# A nanobody interface with a GNAT family N-acetyltransferase

The target is a GNAT family N-acetyltransferase from Bacteroidota, possibly a single domain of it.

Target sequence: MYKTFETERLILKPTDLEDAEFILALLNTPKWLQFIGDRNVQNREDALHYIKTRILYQYERLGYGNYTVIRKEDGVKIGSCGLYDREGLEGIDIGFAFFPEYEGKGYGFEAASRILKAAIEDFSLKKIKAITNLENYASQKLLEKIGLVKVDKIKMHNDELFLFELSV

Starting nanobody, numbered sequentially: QVQLQESGGGLVQAGGSLRLSCAASGSIGSFFRSGWYRQAPGKQRELLASINRSGNKNYADSVKDRFTISRDNAKNTVYLQINSLKPEDTAVYYCNSLYDADPYGVGTYWGQGTQVTVSS

Co-folded model of the target and the binder:
């Protein structure tokens, strides 16, 4: 079993097949489509396939991956945060995405700060990266708030992205 | 609960030197990393130098030969020695430090800044 993490208000649970409906909804939010990109996940069956081939596969290889962010007070799945071995980027990057109604409440920072601590202490990572769209100002501010610094502008496929890094 | 206080700035003639200090106080846990940044009016904040808990140091190319970062672990203080100062080094200098000061996550802290003004 993979480790679950928690904060004052949140549980960060390893994403599994029970999260299929949550994954379907999250990957089709406006901000996901705008800044991360359409994964062509259109129904529950697609979400199960995505979880198996993208999320569970990484857990088997590395012991960490995408975490479903659950609010303790009511058990609602509000977003995801995790550490990813992304094709086209050497090393491990931190990422996050939340439903619009849970933005602006400090949940993003709370989750990302906890996952960053796990990256350092539980998974012994010495460098944590992140990539984000040049126009995703909220993501850029959050990355700076948790201590990553913009170090480069890179090109992945047809997109220009900012590269952020933290070495510990 | 961690506070960072920068000091050591001031007015200096071109070619001069200053030693900036960033002292951490409060409920301080394990040290992860510190960095020194600067921001001139109308410019973006830029990273100048960093030091991590293993003692590894990194410098921006623009200051690599003139600036030196160091840390006194006993005093929880990070220093930036800034030599051969030029008028273009005029800016507010900030420190940023990461500590394990929160039971749930990484504590990230910024100081309020110290002004460095280099006259020709």
């Amino acid at each position: 079993m993979y480790k679950t993490f928690e904060t004052e208000r949140l549980i960060l649970k390893p994403t599994d097949l029970e999260d299929a409906e949550f994954i379907l909804a999250l990957l089709n939010t406006p901000k996901w489509l705008q800044f991360i990109g359409d994964r062509n996940v259109q129904n529950r069956e697609d979400a199960l396939h995505y979880i198996k081939t993208r999320i569970l596969y990484q857990y088997e290889r590395l012991g960490y991956g995408n975490y479903t962010v659950i609010r303790k007070e009511d058990g609602v799945k509000i977003g995801s945060c995790g550490l990813y071995d992304r094709e086209g980027l050497e090393g491990i990057d931190i990422g996050f995405a939340f439903f619009p109604e849970y933005e602006g409440k400090g949940y993003g920072f709370e989750a990302a700060s906890r996952i960053l601590k796990a990256a350092i202490e539980d998974f012994s990572l010495k460098k944590i990266k992140a990539i984000t769209n040049l126009e995703n100002y909220a993501s850029q501010k959050l990355l700076e708030k948790i201590g990553l610094v913009k170090v480069d502008k890179i090109k992945m496929h047809n997109d220009e992205l900012f590269l952020f890094e933290l070495s510990v | 609960q961690v506070q960072l206080q920068e000091s050591g700035g001031g007015l200096v003639q071109a070619g001069g030197s200053l030693r900036l200090s960033c002292a951490a106080s409060g409920s301080i846990g394990s040290f992860f990393r510190s960095g020194w940044y600067r921001q001139a009016p109308g410019k973006q904040r830029e990273l100048l130098a960093s030091i991590n808990r293993s003692g590894n140091k990194n410098y921006a190319d623009s200051v690599k030969d003139r600036f030196t970062i160091s840390r006194d672990n006993a005093k929880n203080t990070v220093y930036l020695q800034i030599n051969s100062l030029k008028p273009e080094d005029t800016a507010v200098y900030y420190c940023n430090s990461l500590y394990d000061a929160d039971p749930y996550g990484v504590g990230t802290y910024w100081g309020q800044g110290t002004q460095v003004t280099v006259s020709s």

Structures and outcomes alike are computed rather than measured, with each replacement's effect inferred from the predicted interface.

## The binder loops and the target helix

Trial 1 combines Leu98→Gln and Asp100→Arg in the binder's CDR3 and ranks worse than the starting design. Originally, Leu98 rests against target Leu166, and Asp100 forms a salt bridge with target Lys117. The variant has no reliable pose. Added polarity or charge reversal could be responsible, but the two are not separated.

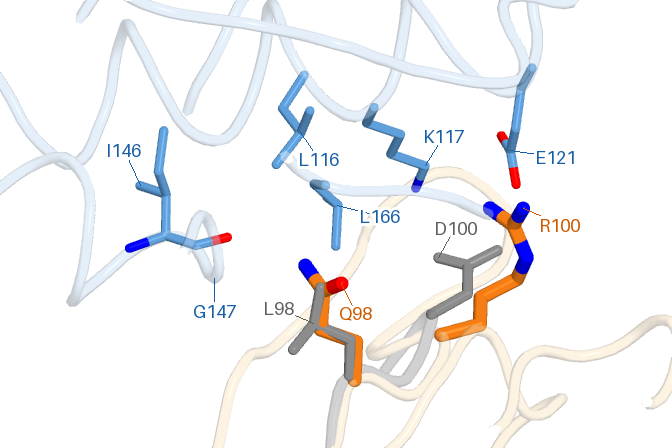
Leu98→Gln and Asp100→Arg, laid onto the earlier pose near target Lys117 and Leu166, with old side chains gray, new ones orange and target residues blue. Throughout, dashed lines are the polar contacts of just the one model drawn; only those that persist from model to model count as bonds in the text.

Trial 2, Tyr104→Asp in CDR3, leaves the ranking essentially unchanged. The tyrosine lies against target Thr7 and Glu8. Aspartate hydrogen-bonds to the Glu8 backbone but sits near the like charges of target Glu8 and Glu110, so gains and costs may cancel. The starting design remains the current lead.

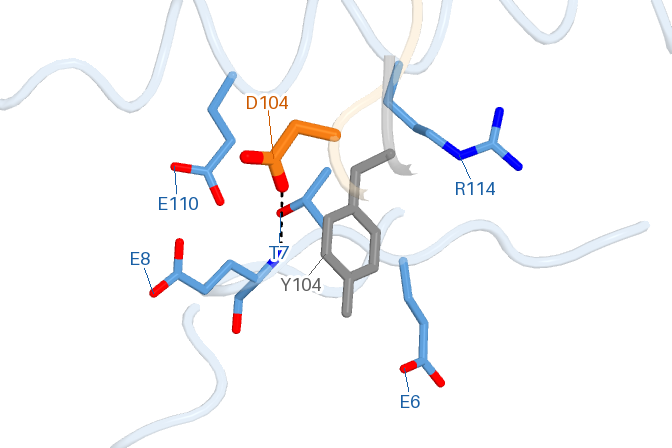
Tyr104→Asp beside target Thr7, Glu8 and Glu110.

In trial 3, Arg53→Phe in CDR2 underperforms in silico. Arg53 only grazes target Ile120, and the phenylalanine variant cannot be placed with confidence. That slight contact does not explain the loss.

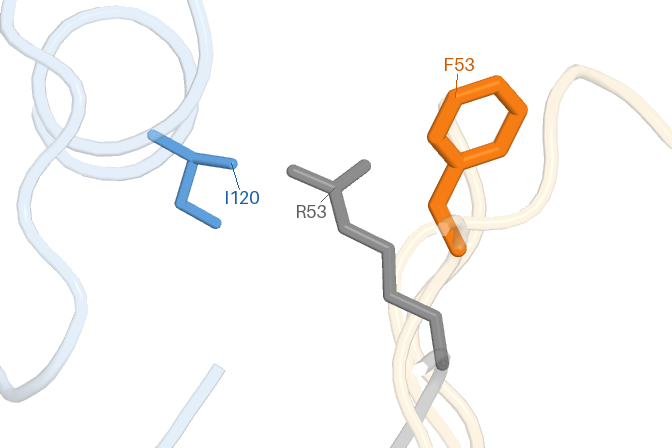
Arg53→Phe near target Ile120.

Trial 4 pairs Phe32→Asp in CDR1 with Tyr104→Gly and is expected to hurt. Both aromatic rings, which cover target Ile120 and Thr7/Glu8 respectively, are removed, and the pose becomes uncertain. A charge beside isoleucine or a floppier CDR3 could each contribute.

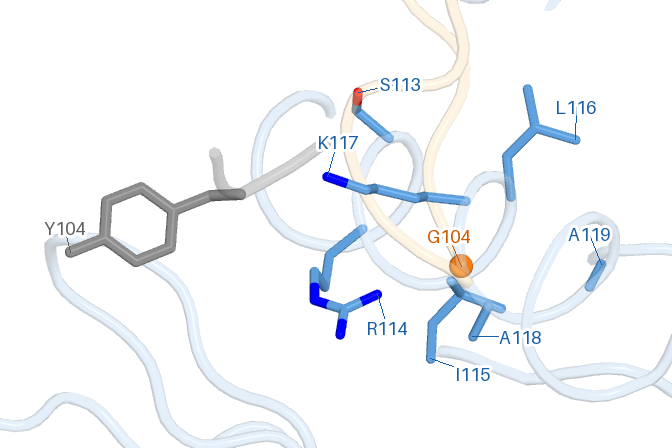
Tyr104→Gly, laid onto the earlier pose near target Ser113, Arg114 and Lys117.

Pro103→Tyr in CDR3, trial 5, also ranks worse. The proline has only marginal contact with target Lys117, and the variant yields no dependable pose. Proline's rigidity may matter for the shape of the loop.

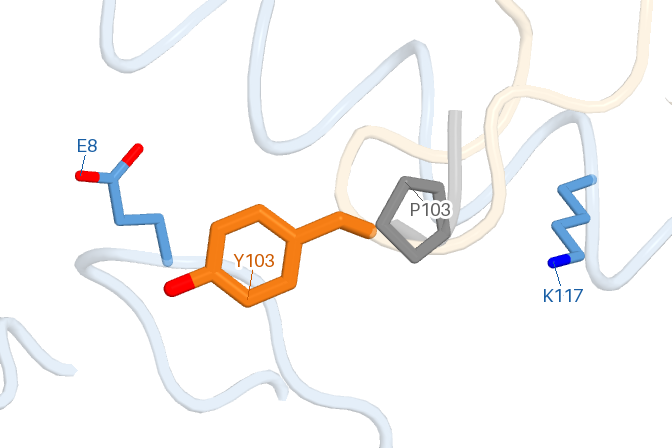
Pro103→Tyr near target Glu8 and Lys117.

## The middle of CDR3

Trial 6, Gly105→Leu, is predicted to stabilize the complex greatly and becomes the current lead. Glycine merely skims the target helix, whereas leucine lies against its Glu110, Ser113 and Arg114, probably filling vacant space along their nonpolar stretches. Binder Arg53 also gains a salt bridge with target Glu121, although binder Leu98 and Val106 each lose some packing.

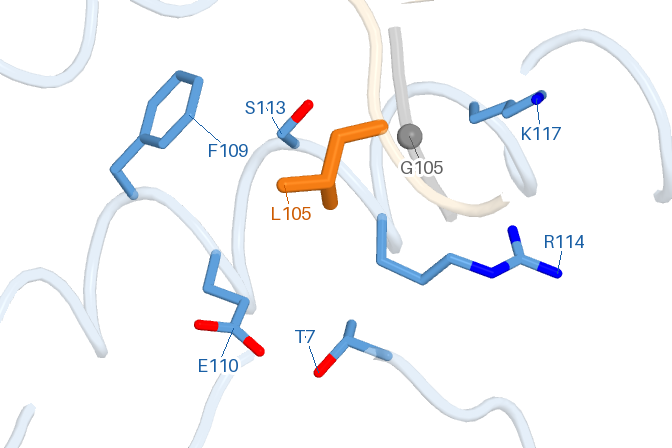
Gly105→Leu against target Glu110, Ser113 and Arg114.

With Tyr104→Arg, trial 7 ranks far worse than this lead. The tyrosine now spans target Glu6, Thr7 and Glu8, while the arginine variant has no trustworthy pose. Nearby acidic residues are evidently not enough to make a positive charge suitable here.

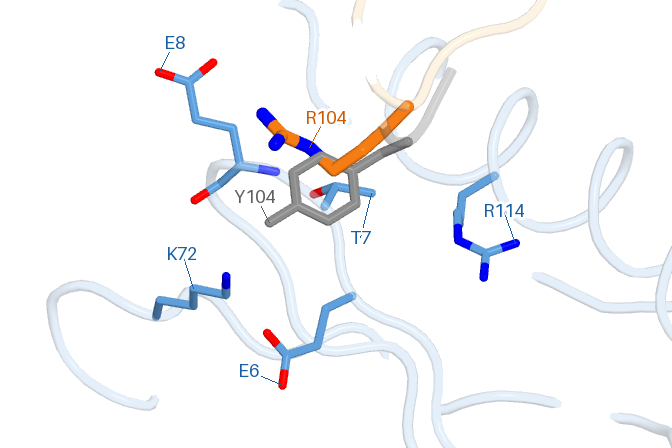
Tyr104→Arg near target Glu6, Thr7, Glu8 and Arg114.

## The flanks of the interface

Trial 8 joins Asn56→Arg in CDR2 with Thr108→Ala in CDR3 and outperforms the current lead in silico, so both are carried forward. Arg56 lies along target Lys126, which asparagine hardly reaches, despite their like charges. Ala108 keeps contact with target Ile146 but gives up threonine's hydrogen bonds to the backbone of target Lys145 and Gly147. These contacts do not clearly explain the gain, and neither replacement can be credited alone.

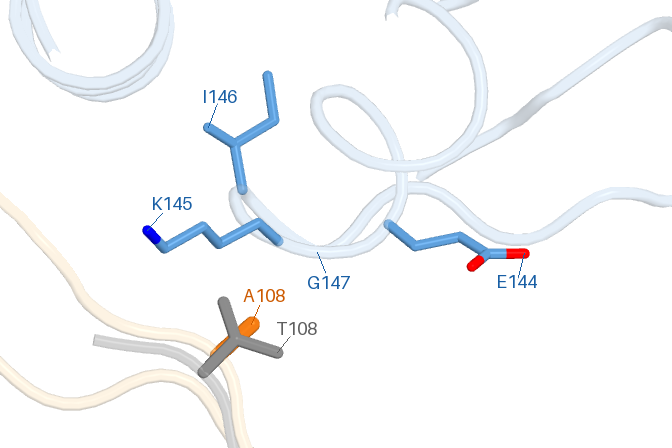
Thr108→Ala beside target Lys145, Ile146 and Gly147.

In trial 9, Phe32→Tyr with Tyr104→Ile is predicted to destabilize the complex markedly. Phe32 covers target Lys117, Ile120 and Glu121; tyrosine hydrogen-bonds to Glu121 but packs only against Ile120. Ile104 retains just Thr7 of the target's Glu6–Glu8 stretch. Reduced coverage at either site may outweigh the new bond.

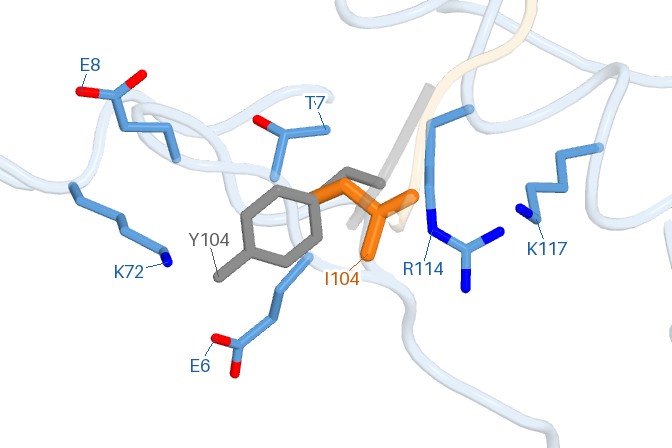
Tyr104→Ile near target Glu6, Thr7 and Glu8.

Leu98→Ile, trial 10, ranks better and gives the new lead. Leucine by now only brushes the target, whereas isoleucine settles against target Gly147 and Leu166. Binder Ala108 also gains a backbone-to-backbone hydrogen bond with target Lys145. Branching closer to the backbone seems to fit this nonpolar patch more closely.

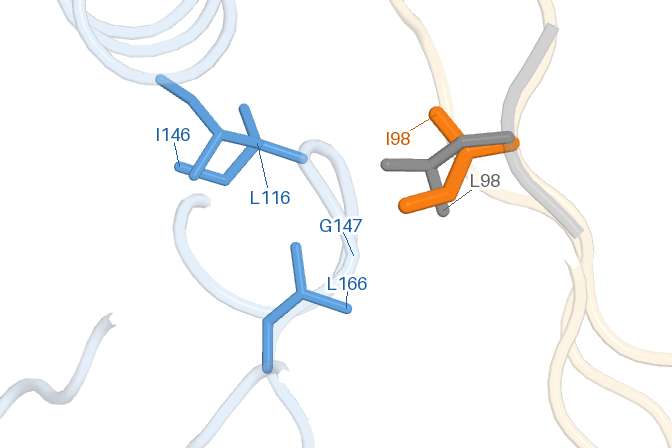
Leu98→Ile beside target Gly147 and Leu166.

## CDR3 along the helix and its neighbors

Trial 11, Val106→Tyr, is expected to hurt badly. Valine rests on target Lys117 while its backbone hydrogen-bonds to target Ser113. No convincing pose emerges with tyrosine, whose ring may be too large for this position.

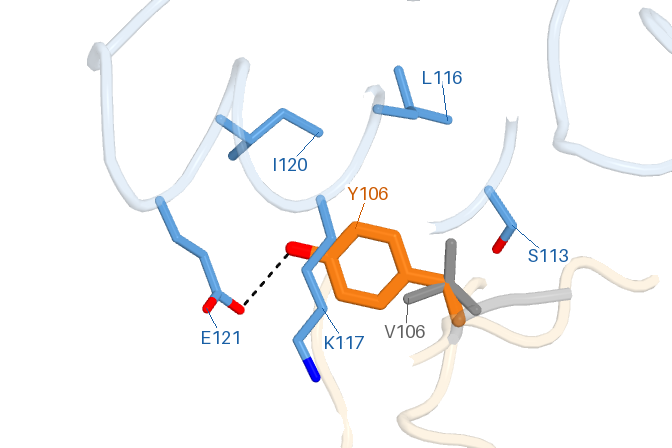
Val106→Tyr near target Ser113, Leu116 and Lys117.

Trial 12 applies Tyr104→Asp to the current lead and ranks far worse. Contact with target Glu6, Thr7 and Glu8 shrinks to Thr7 alone. The same replacement is neutral in trial 2, so its effect depends on the surrounding binder sequence.

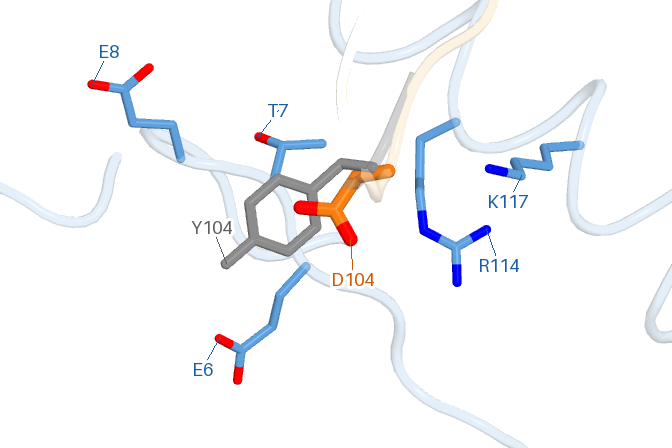
Tyr104→Asp near target Glu6, Thr7 and Glu8.

Val106→Leu with Gly107→Glu, trial 13, performs about as well as the lead in silico and is not retained. Leu106 adds contact with target Leu116, and Glu107 lies against target Phe109 and Lys145, where glycine offers almost nothing. Binder Leu105, however, trades target Ser113 and Arg114 for Phe109, which may offset those gains.

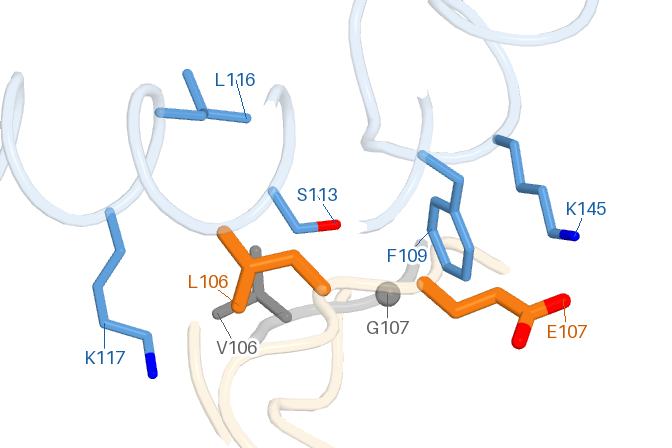
Val106→Leu and Gly107→Glu among target Phe109, Leu116, Lys117 and Lys145.

In trial 14, Tyr104→Asn underperforms in silico. Asparagine leaves the target's Glu6–Glu8 stretch for Arg114, and binder Leu105 loses its own contact with that arginine. The exchange apparently fails to make up for the ring.

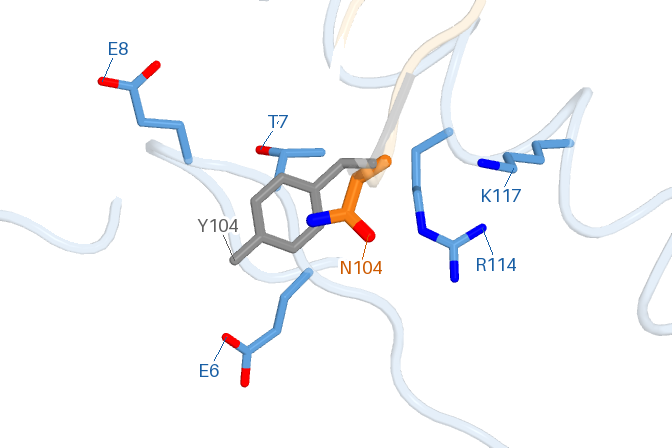
Tyr104→Asn near target Thr7, Glu8 and Arg114.

Trial 15 combines Ser50→Gln in CDR2 with Tyr104→Arg and ranks far worse. Ser50 lightly contacts target Ser167 and Val168, Tyr104 covers target Glu6–Glu8, and the variant's placement is uncertain. Arg104 alone causes a large drop in trial 7, so little can be concluded about Gln50.

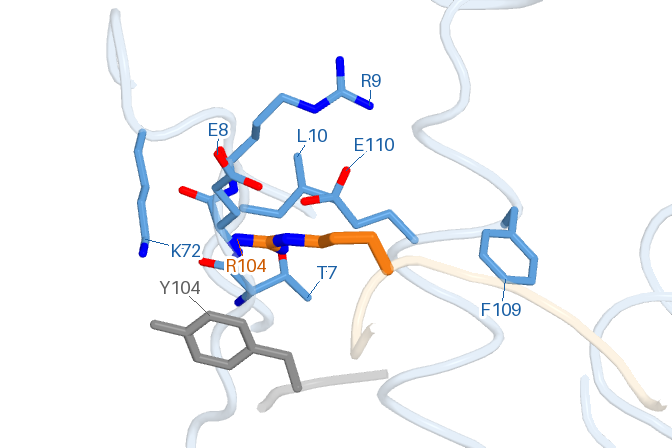
Tyr104→Arg, laid onto the earlier pose near target Thr7, Glu8 and Glu110.

Tyr104→Asp with Gly107→Glu, trial 16, is predicted to stabilize the complex and becomes the current lead. Asp104 gives up target Glu6–Glu8 and only grazes target Arg114 and Lys117, while Glu107 packs against target Phe109 and Lys145. Glu107 is the sole difference from trial 12, so it accounts for the reversal in this background. Its added packing and the nearby positive lysine plausibly both help.

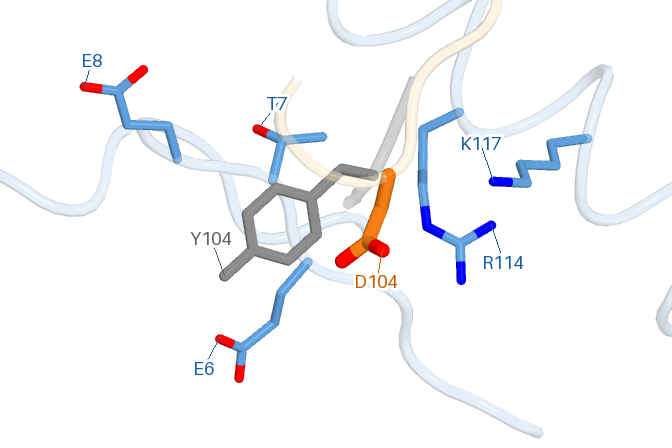
Tyr104→Asp near target Glu8, Arg114 and Lys117.

Trial 17, Arg33→Tyr in CDR1 with Val106→Leu, has no clear predicted effect and is not retained. Tyr33 preserves arginine's contacts with target Leu166 and Val168 and its hydrogen bond to the target Ser167 backbone. Leu106 again reaches target Leu116, and binder Leu105 again loses target Ser113 and Arg114, suggesting that adjacent leucines compete for room.

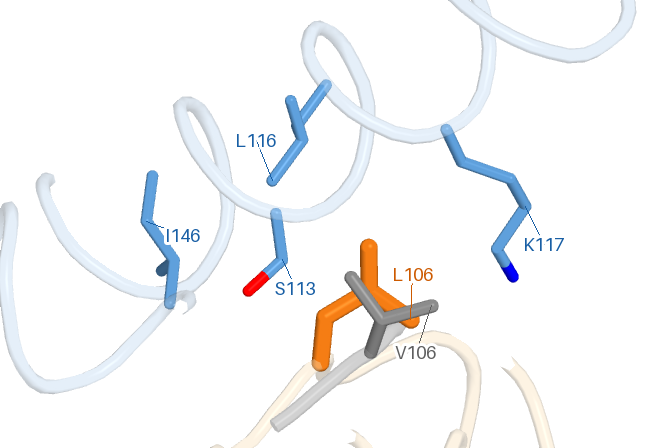
Val106→Leu beside target Ser113, Leu116 and Lys117.

## The whole interface

The best design overall comes from trial 16. It carries Asn56→Arg, Leu98→Ile, Tyr104→Asp, Gly105→Leu, Gly107→Glu and Thr108→Ala, ranks far better than the start and has a confidently predicted interface.

Final sequence: QVQLQESGGGLVQAGGSLRLSCAASGSIGSFFRSGWYRQAPGKQRELLASINRSGRKNYADSVKDRFTISRDNAKNTVYLQINSLKPEDTAVYYCNSIYDADPDLVEAYWGQGTQVTVSS

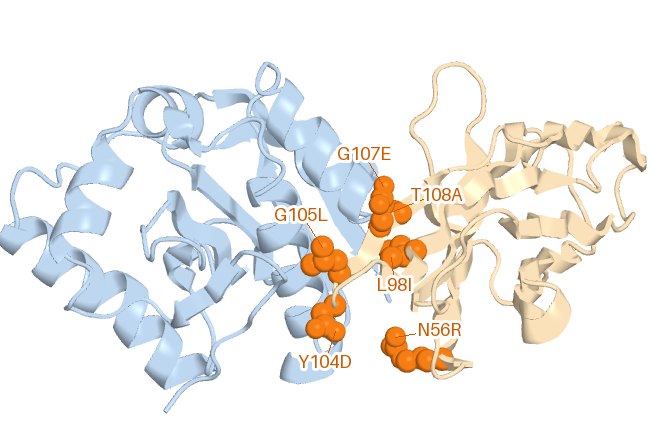
The final complex, with the target pale blue, the binder pale orange and side chains that differ from the start as orange spheres.

The predictions favor close packing along the target's Phe109–Glu121 helix. On the binder, this means leucine at 105, a modest aliphatic side chain at 106, phenylalanine at 32, and glutamate at 107 when 104 is aspartate. Binder Asp100 and Arg53 complement the helix's Lys117 and Glu121 with salt bridges.

Beside the helix, the models favor binder Ile98 against target Gly147 and Leu166, with framework Tyr37 and Trp110 covering target Val149. Binder Arg33, Arg56 and Asn58 hydrogen-bond to the backbone of target Ser167 and Val168, and binder Ala108 to that of target Lys145.

The predictions disfavor binder tyrosine at 103 or 106, phenylalanine at 53 and arginine at 104. Once Leu105 is present, they also disfavor replacing binder Tyr104 with a small polar residue on its own.